# Reshaping a minibinder against the DhaL domain of mouse triokinase

Our target was the DhaL domain of mouse triokinase/FMN cyclase. The site was a mostly helical surface, where leucine, valine, alanine and tyrosine side chains lay among polar and charged ones.

The target sequence: KQMALVLDRICTTLIGLEEHLNALDRAAGDGDCGSTHSRAAKAIQGWLKEGPSLTSPAQVLSRLSVLLLERMGGSSGALYGLFLTAAAQPLKAKTDLPTWSAAMDAGLESMQKYGKAAPGDRTMLDSLWAAAQEFQAWKSPGASLLPVLTKAVKSAEAAAEATKNMEAGAGRASYISSAQLDQPDPGAVAAAAIFRAILE

The starting binder, 65 residues long: SKTLDEILADPEEREKFFKLLAKIFAGEGYSVEEIIEIMEDILDQYGVDDDELLDYMTEYIKENY

Computed backbone of the complex, before any changes:
Amino acid sequence: KQMALVLDRICTTLIGLEEHLNALDRAAGDGDCGSTHSRAAKAIQGWLKEGPSLTSPAQVLSRLSVLLLERMGGSSGALYGLFLTAAAQPLKAKTDLPTWSAAMDAGLESMQKYGKAAPGDRTMLDSLWAAAQEFQAWKSPGASLLPVLTKAVKSAEAAAEATKNMEAGAGRASYISSAQLDQPDPGAVAAAAIFRAILE
Amino acid sequence: SKTLDEILADPEEREKFFKLLAKIFAGEGYSVEEIIEIMEDILDQYGVDDDELLDYMTEYIKENY
Repeated sequence: KQMALVLDRICTTLIGLEEHLNALDRAAGDGDCGSTHSRAAKAIQGWLKEGPSLTSPAQVLSRLSVLLLERMGGSSGALYGLFLTAAAQPLKAKTDLPTWSAAMDAGLESMQKYGKAAPGDRTMLDSLWAAAQEFQAWKSPGASLLPVLTKAVKSAEAAAEATKNMEAGAGRASYISSAQLDQPDPGAVAAAAIFRAILE
Repeated sequence: SKTLDEILADPEEREKFFKLLAKIFAGEGYSVEEIIEIMEDILDQYGVDDDELLDYMTEYIKENY
């Protein structure tokens, strides 16, 4: 029940960011990152309208993986599909906080292995990695859901912002235009927004 | 609308799914070896053993992409 509300909030957030993400993507890409994420969000909303069972997080992530592979498209859809495929596995056994942290780790491991990228390469991985590091606290006894999630969201948002600095720091020591310095990676921004939607 | 568990449990559905994966990843510039490794990992994650499908998909990708 709560999963349906969280998923819908994520989708509404991504649809609302479509124009912003597209604008960010035009600086260094094809200008379609927002449209790609909005397309995925609309497909998920369509699936939710079918009234699916959402009682098994592992089955939900597994269905989302197939849906994103089919409907989102592009490398983002492929990588999120791989992430969700791997993340679903630990959740088959348990759905407690330590297992959710392990699910995030498994998803990131798969995405890094096949995505030809690592944290620091100015991709969505930067935000996802930052959040996953904070989620490690869920593996400790007595961990609370909300304080850790709040910190993870703030870390993901900071990591997304930092991608504009990485572009400036990773390239030659050429000058970066004001537009470039104000242009974080749209995939990282979208990933951080997903975590923010979950929190709120 | 099917879960990946349901798809991979059915030989006909898993082949259709793997053809979709091949189209997506080949379109993103992945080599046949990289695509087969992804497929093999997915089968391992779900406890499915289908070396015939992996052999078939190797030739399918070479011929179509």

Every structure and binding effect here was a computed estimate, and none was measured. Each mutant was built from the best design so far, which I'll call the parent.

At the start, the binder's N-terminus and first helix lay by target Gln59, Ser62 and Val66. Its second helix covered target Leu69, Ala78 and Leu82, and its third reached target Gln89 and Tyr114.

## 1. Ser1→Pro, Ile7→Phe and Phe17→Ile

Relative to the parent, Ser1→Pro, Ile7→Phe and Phe17→Ile together weakened the predicted interaction. Binder Ser1 and Ile7 had only grazed target Arg63 and Val66, while Phe17, in helix 2, had rested against target Leu69. The mutant could not be placed reliably, so its contacts offered no explanation.

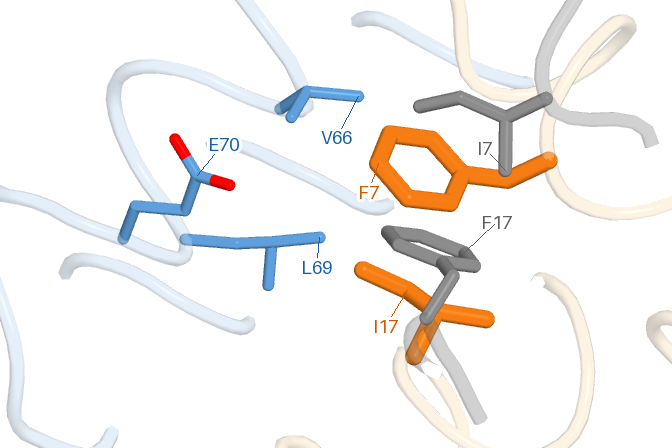
Binder Phe17→Ile and Ile7→Phe, with old side chains in gray, new ones in orange, and target Val66, Leu69 and Glu70 in blue. Each close-up shows one of several predicted models, with close polar atoms joined by dashes; the discussion ignores those that don't recur across predictions.

## 2. Thr3→Gln, Ile38→Met and Gln45→Tyr

The mutant carrying Thr3→Gln, Ile38→Met and Gln45→Tyr was predicted to be a weaker binder than the parent. Thr3, in the binder's opening loop, had touched target Gln59. In helix 3, Ile38 had met target Tyr114, and Gln45 target Ala86 and Gln89. No trustworthy complex emerged, and no single substitution could be blamed.

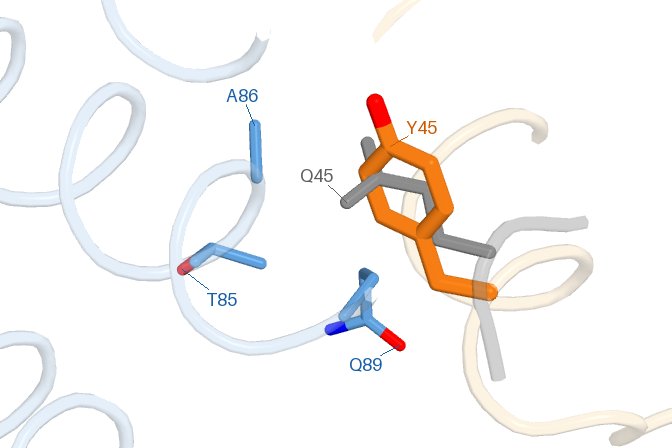
Binder Gln45→Tyr beside target Thr85, Ala86 and Gln89.

## 3. Glu28→Asn

For Glu28→Asn, the computed call was that binding stayed flat. In binder helix 2, the glutamate had leaned on target Gly74 and Ser75. The shorter, neutral asparagine stayed against Ser75 and hydrogen-bonded to its backbone, apparently an even trade. The parent stood.

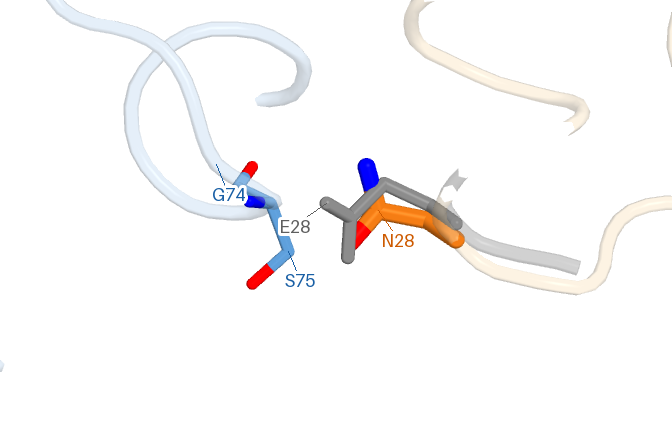
Binder Glu28→Asn beside target Gly74 and Ser75.

## 4. Phe25→Leu

Checked in silico, Phe25→Leu looked like a wash. The ring, in binder helix 2, had covered target Ala78 and Leu82, whereas leucine scarcely reached Ala78. Binder Ile38 and Ile42 now met target Leu82, perhaps compensating for the smaller side chain. The substitution was not kept.

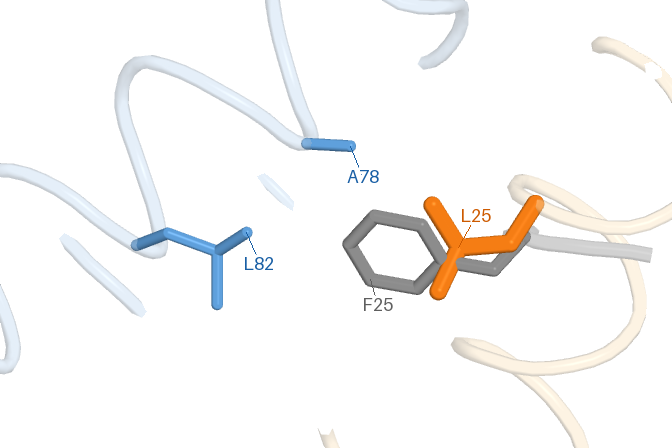
Binder Phe25→Leu with target Ala78 and Leu82.

## 5. Leu4→Trp, Phe25→Ile and Gln45→Tyr

Together, Leu4→Trp, Phe25→Ile and Gln45→Tyr made the modelled interaction weaker than the parent's. Leu4, in binder helix 1, had nestled among target Ser62, Val66 and Thr85. Tryptophan may have been too bulky there, but with the other two helices also altered and no dependable placement, that remained a guess.

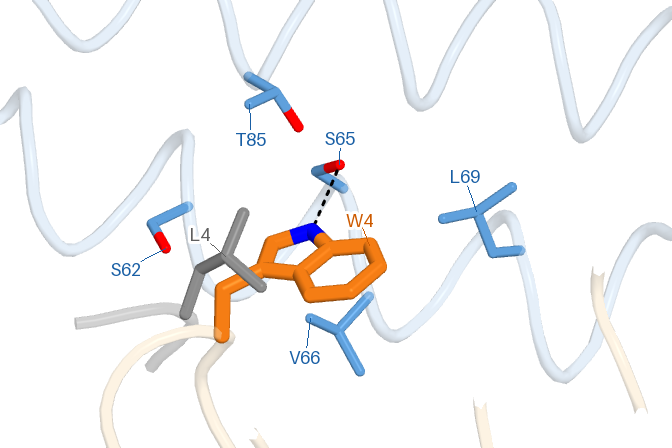
Binder Leu4→Trp among target Ser62, Ser65, Val66, Leu69 and Thr85.

## 6. Lys2→Tyr

The Lys2→Tyr mutant was expected to bind about as well as the parent. Both side chains, in the binder's opening loop, merely brushed target Arg63 and Val66, so the ring presumably had little surface to bury. Lysine stayed.

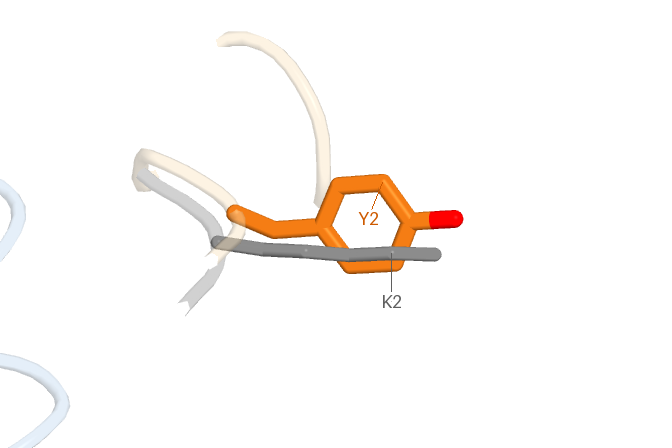
Binder Lys2→Tyr, with no target residue near enough to draw.

## 7. Phe17→Ile

For Phe17→Ile alone, predicted binding was flat. Isoleucine preserved the contact between binder helix 2 and target Leu69, suggesting that an aromatic ring was unnecessary. This substitution by itself therefore did not account for the first mutant's loss. The parent was retained.

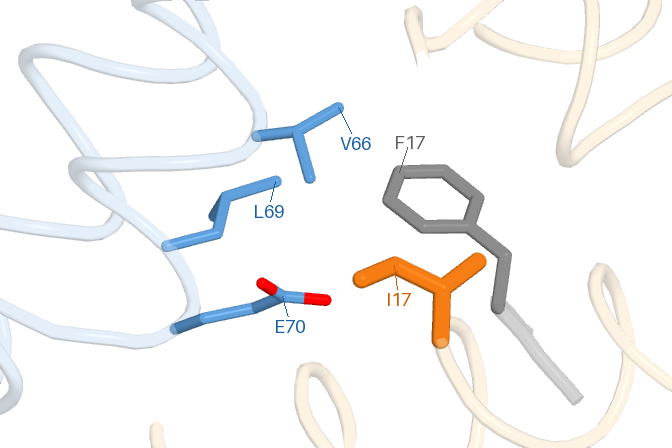
Binder Phe17→Ile near target Val66, Leu69 and Glu70.

## 8. Ile24→Glu

In the computation, Ile24→Glu looked like neither an upgrade nor a downgrade. Like isoleucine, the glutamate in binder helix 2 lay against target Leu69. A charge beside a leucine can be costly, but glutamate's methylene groups may have supplied the contact. Isoleucine remained.

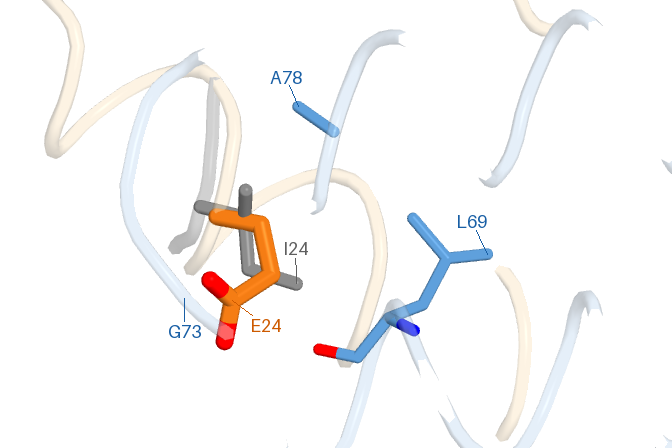
Binder Ile24→Glu with target Leu69, Gly73 and Ala78.

## 9. Thr3→Asp

Relative to the parent, Thr3→Asp strengthened the predicted interaction. The threonine in the binder's opening loop had simply touched target Gln59. Aspartate hydrogen-bonded to it and also met target Arg63. A carboxylate is a good hydrogen-bond acceptor, and its charge probably suited the nearby arginine. This mutant became the parent.

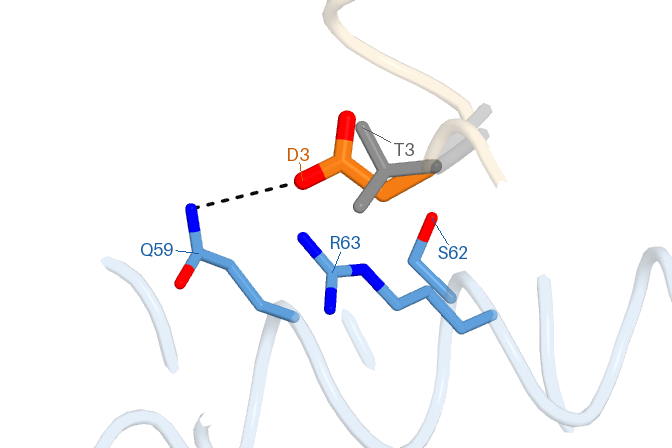
Binder Thr3→Asp beside target Gln59, Ser62 and Arg63.

## 10. Ile24→Val, Glu28→Asn and Gln45→Leu

Versus that new parent, the mutant with Ile24→Val, Glu28→Asn and Gln45→Leu was predicted to be the stronger binder. Binder Val24 kept the contacts with target Leu69 and Ala78. Asn28 held a hydrogen bond to the target Ser75 backbone, as glutamate had in this parent. In binder helix 3, Leu45 lay against target Thr85 and Gln89, where glutamine had touched Ala86.

Since Glu28→Asn had been neutral earlier, the nonpolar contact from Leu45 was a plausible contributor, but no mutant isolated it. All three were carried forward.

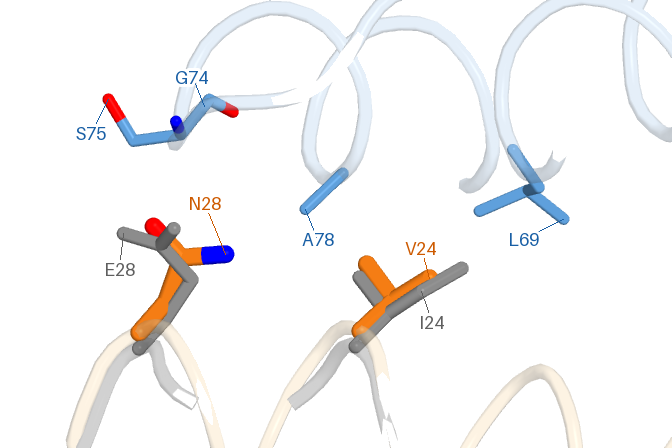
Binder Glu28→Asn and Ile24→Val with target Leu69, Gly74, Ser75 and Ala78.

## 11. Glu37→Asp

The call for Glu37→Asp was no real change in modelled binding. In binder helix 3, glutamate had formed a salt bridge with target Lys113 and touched Tyr114. The shorter aspartate exchanged these for a backbone hydrogen bond with Tyr114, hinting that the bridge was dispensable. Glutamate was kept.

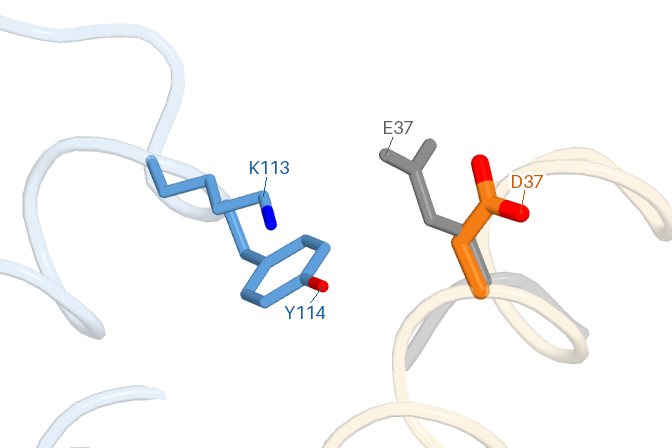
Binder Glu37→Asp near target Lys113 and Tyr114.

## 12. Lys2→Glu, Asp3→Gln and Phe25→Leu

Checked computationally, Lys2→Glu, Asp3→Gln and Phe25→Leu together looked like a downgrade. Binder Glu2 gained a salt bridge to target Arg63 but approached the like charge of target Glu70. Gln3 lost aspartate's hydrogen bond to target Gln59, and Leu25 only skimmed target Ala78 and Leu82. The bridge from binder Asp5 to target Lys92 also disappeared.

Removing the helpful acid at position 3 was a reasonable suspect, although the effects could not be separated. The parent stood.

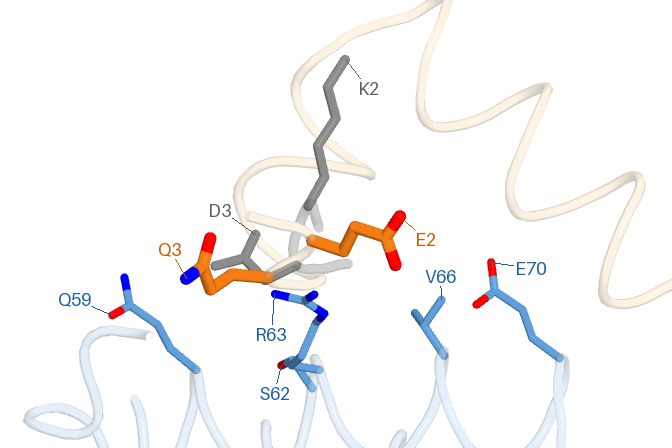
Binder Lys2→Glu and Asp3→Gln near target Gln59, Arg63 and Glu70.

## 13. Ser1→Tyr, Asn28→Phe and Leu45→Met

Ser1→Tyr, Asn28→Phe and Leu45→Met made the predicted interaction far weaker than the parent's. Yet binder Tyr1 spread over target Trp47, Arg63, Val66 and Leu67, and hydrogen-bonded to Glu70 and Arg71. Binder Phe28 touched target Gly74, Ser75 and Ala78 but lost the hydrogen bond to the Ser75 backbone. Binder Met45 met target Ala86 in place of Thr85 and Gln89.

Elsewhere, binder Tyr30 no longer rested on target Tyr114, and the bridge to target Lys113 broke. These losses may have outweighed the added contacts, though no single cause was isolated. The mutant was dropped.

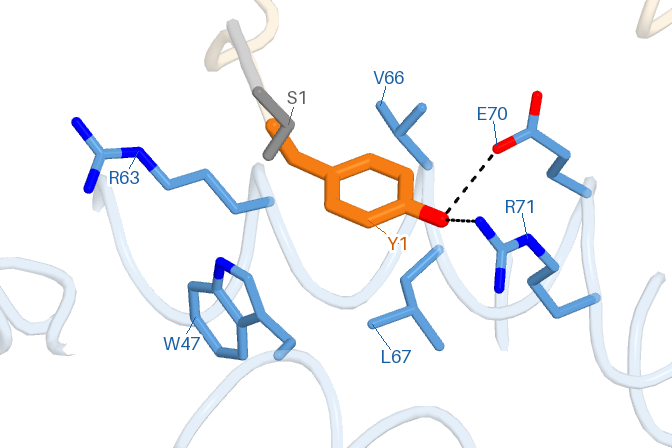
Binder Ser1→Tyr among target Trp47, Arg63, Val66, Leu67, Glu70 and Arg71.

## 14. Asp3→Glu

Versus the parent, the Asp3→Glu mutant was predicted to be a slightly stronger binder. Aspartate had hydrogen-bonded to target Gln59, whereas glutamate lay along it and bonded to target Ser56. The same charge on a longer arm may have reached polar partners more easily. This became the parent.

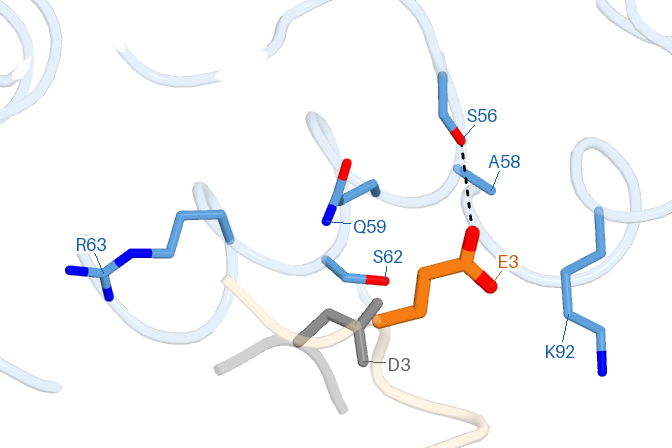
Binder Asp3→Glu near target Ser56, Gln59, Ser62 and Arg63.

## 15. Asp41→Tyr

For Asp41→Tyr, computed binding was slightly up. In binder helix 3, aspartate had made a salt bridge to target Lys113 and a hydrogen bond to Tyr114. Tyrosine gave up both and settled against target Ser110 and Tyr114, while binder Glu37 also lost its bridge to Lys113. Burying the ring may have just outweighed those polar losses. The substitution was kept.

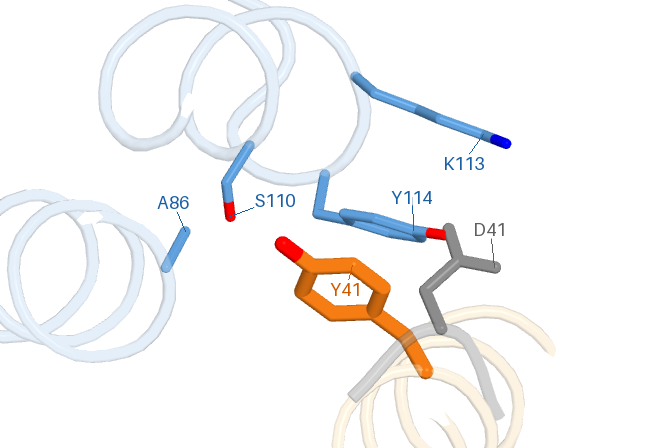
Binder Asp41→Tyr with target Ala86, Ser110, Lys113 and Tyr114.

## What this target wanted from a binder

The best design overall: SKELDEILADPEEREKFFKLLAKVFAGNGYSVEEIIEIMEYILDLYGVDDDELLDYMTEYIKENY

It carried Thr3→Glu, Ile24→Val, Glu28→Asn, Asp41→Tyr and Gln45→Leu. It was predicted to bind far better than the start, with moderate confidence in the modelled interface.

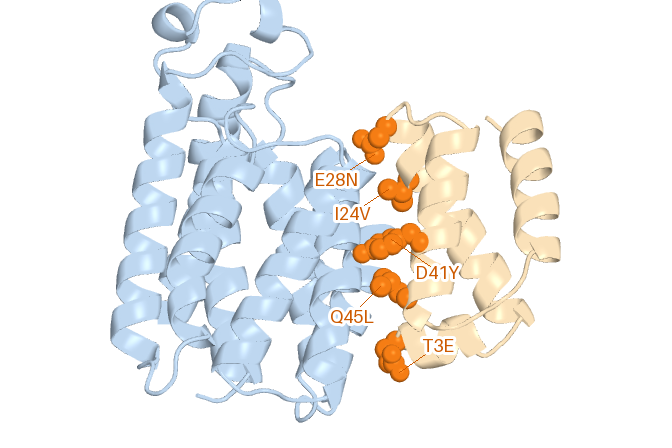
The final complex, with the target pale blue, the binder pale orange, and side chains that differ from the start as orange spheres.

The predictions favored a nonpolar core: binder Leu4 and Ile7 on target Val66, binder Phe17, Leu20, Leu21 and Val24 around target Leu69, and binder Phe25 over target Ala78 and Leu82. Single substitutions at 17, 24 and 25 were tolerated without gain.

Their clearest preference was an acid at binder position 3, near target Gln59 and Arg63, with glutamate slightly ahead. They mildly favored tyrosine at 41, joining binder Glu37 and Ile38 around target Tyr114. Valine at 24, hydrogen-bonding asparagine at 28 and leucine at 45 were favored only as a group.

Around the edges, binder Asp5 and Glu34 paired with target Lys92 and Lys116, while binder Tyr30 and Tyr46 hydrogen-bonded to the target's Tyr114 backbone and Gln89. None of these was varied.

The predictions disfavored the combination that removed the acid at 3, and those that put new aromatic rings at 1, 4, 7, 28 or 45. Those warnings applied to whole combinations, since none of these substitutions was tried alone.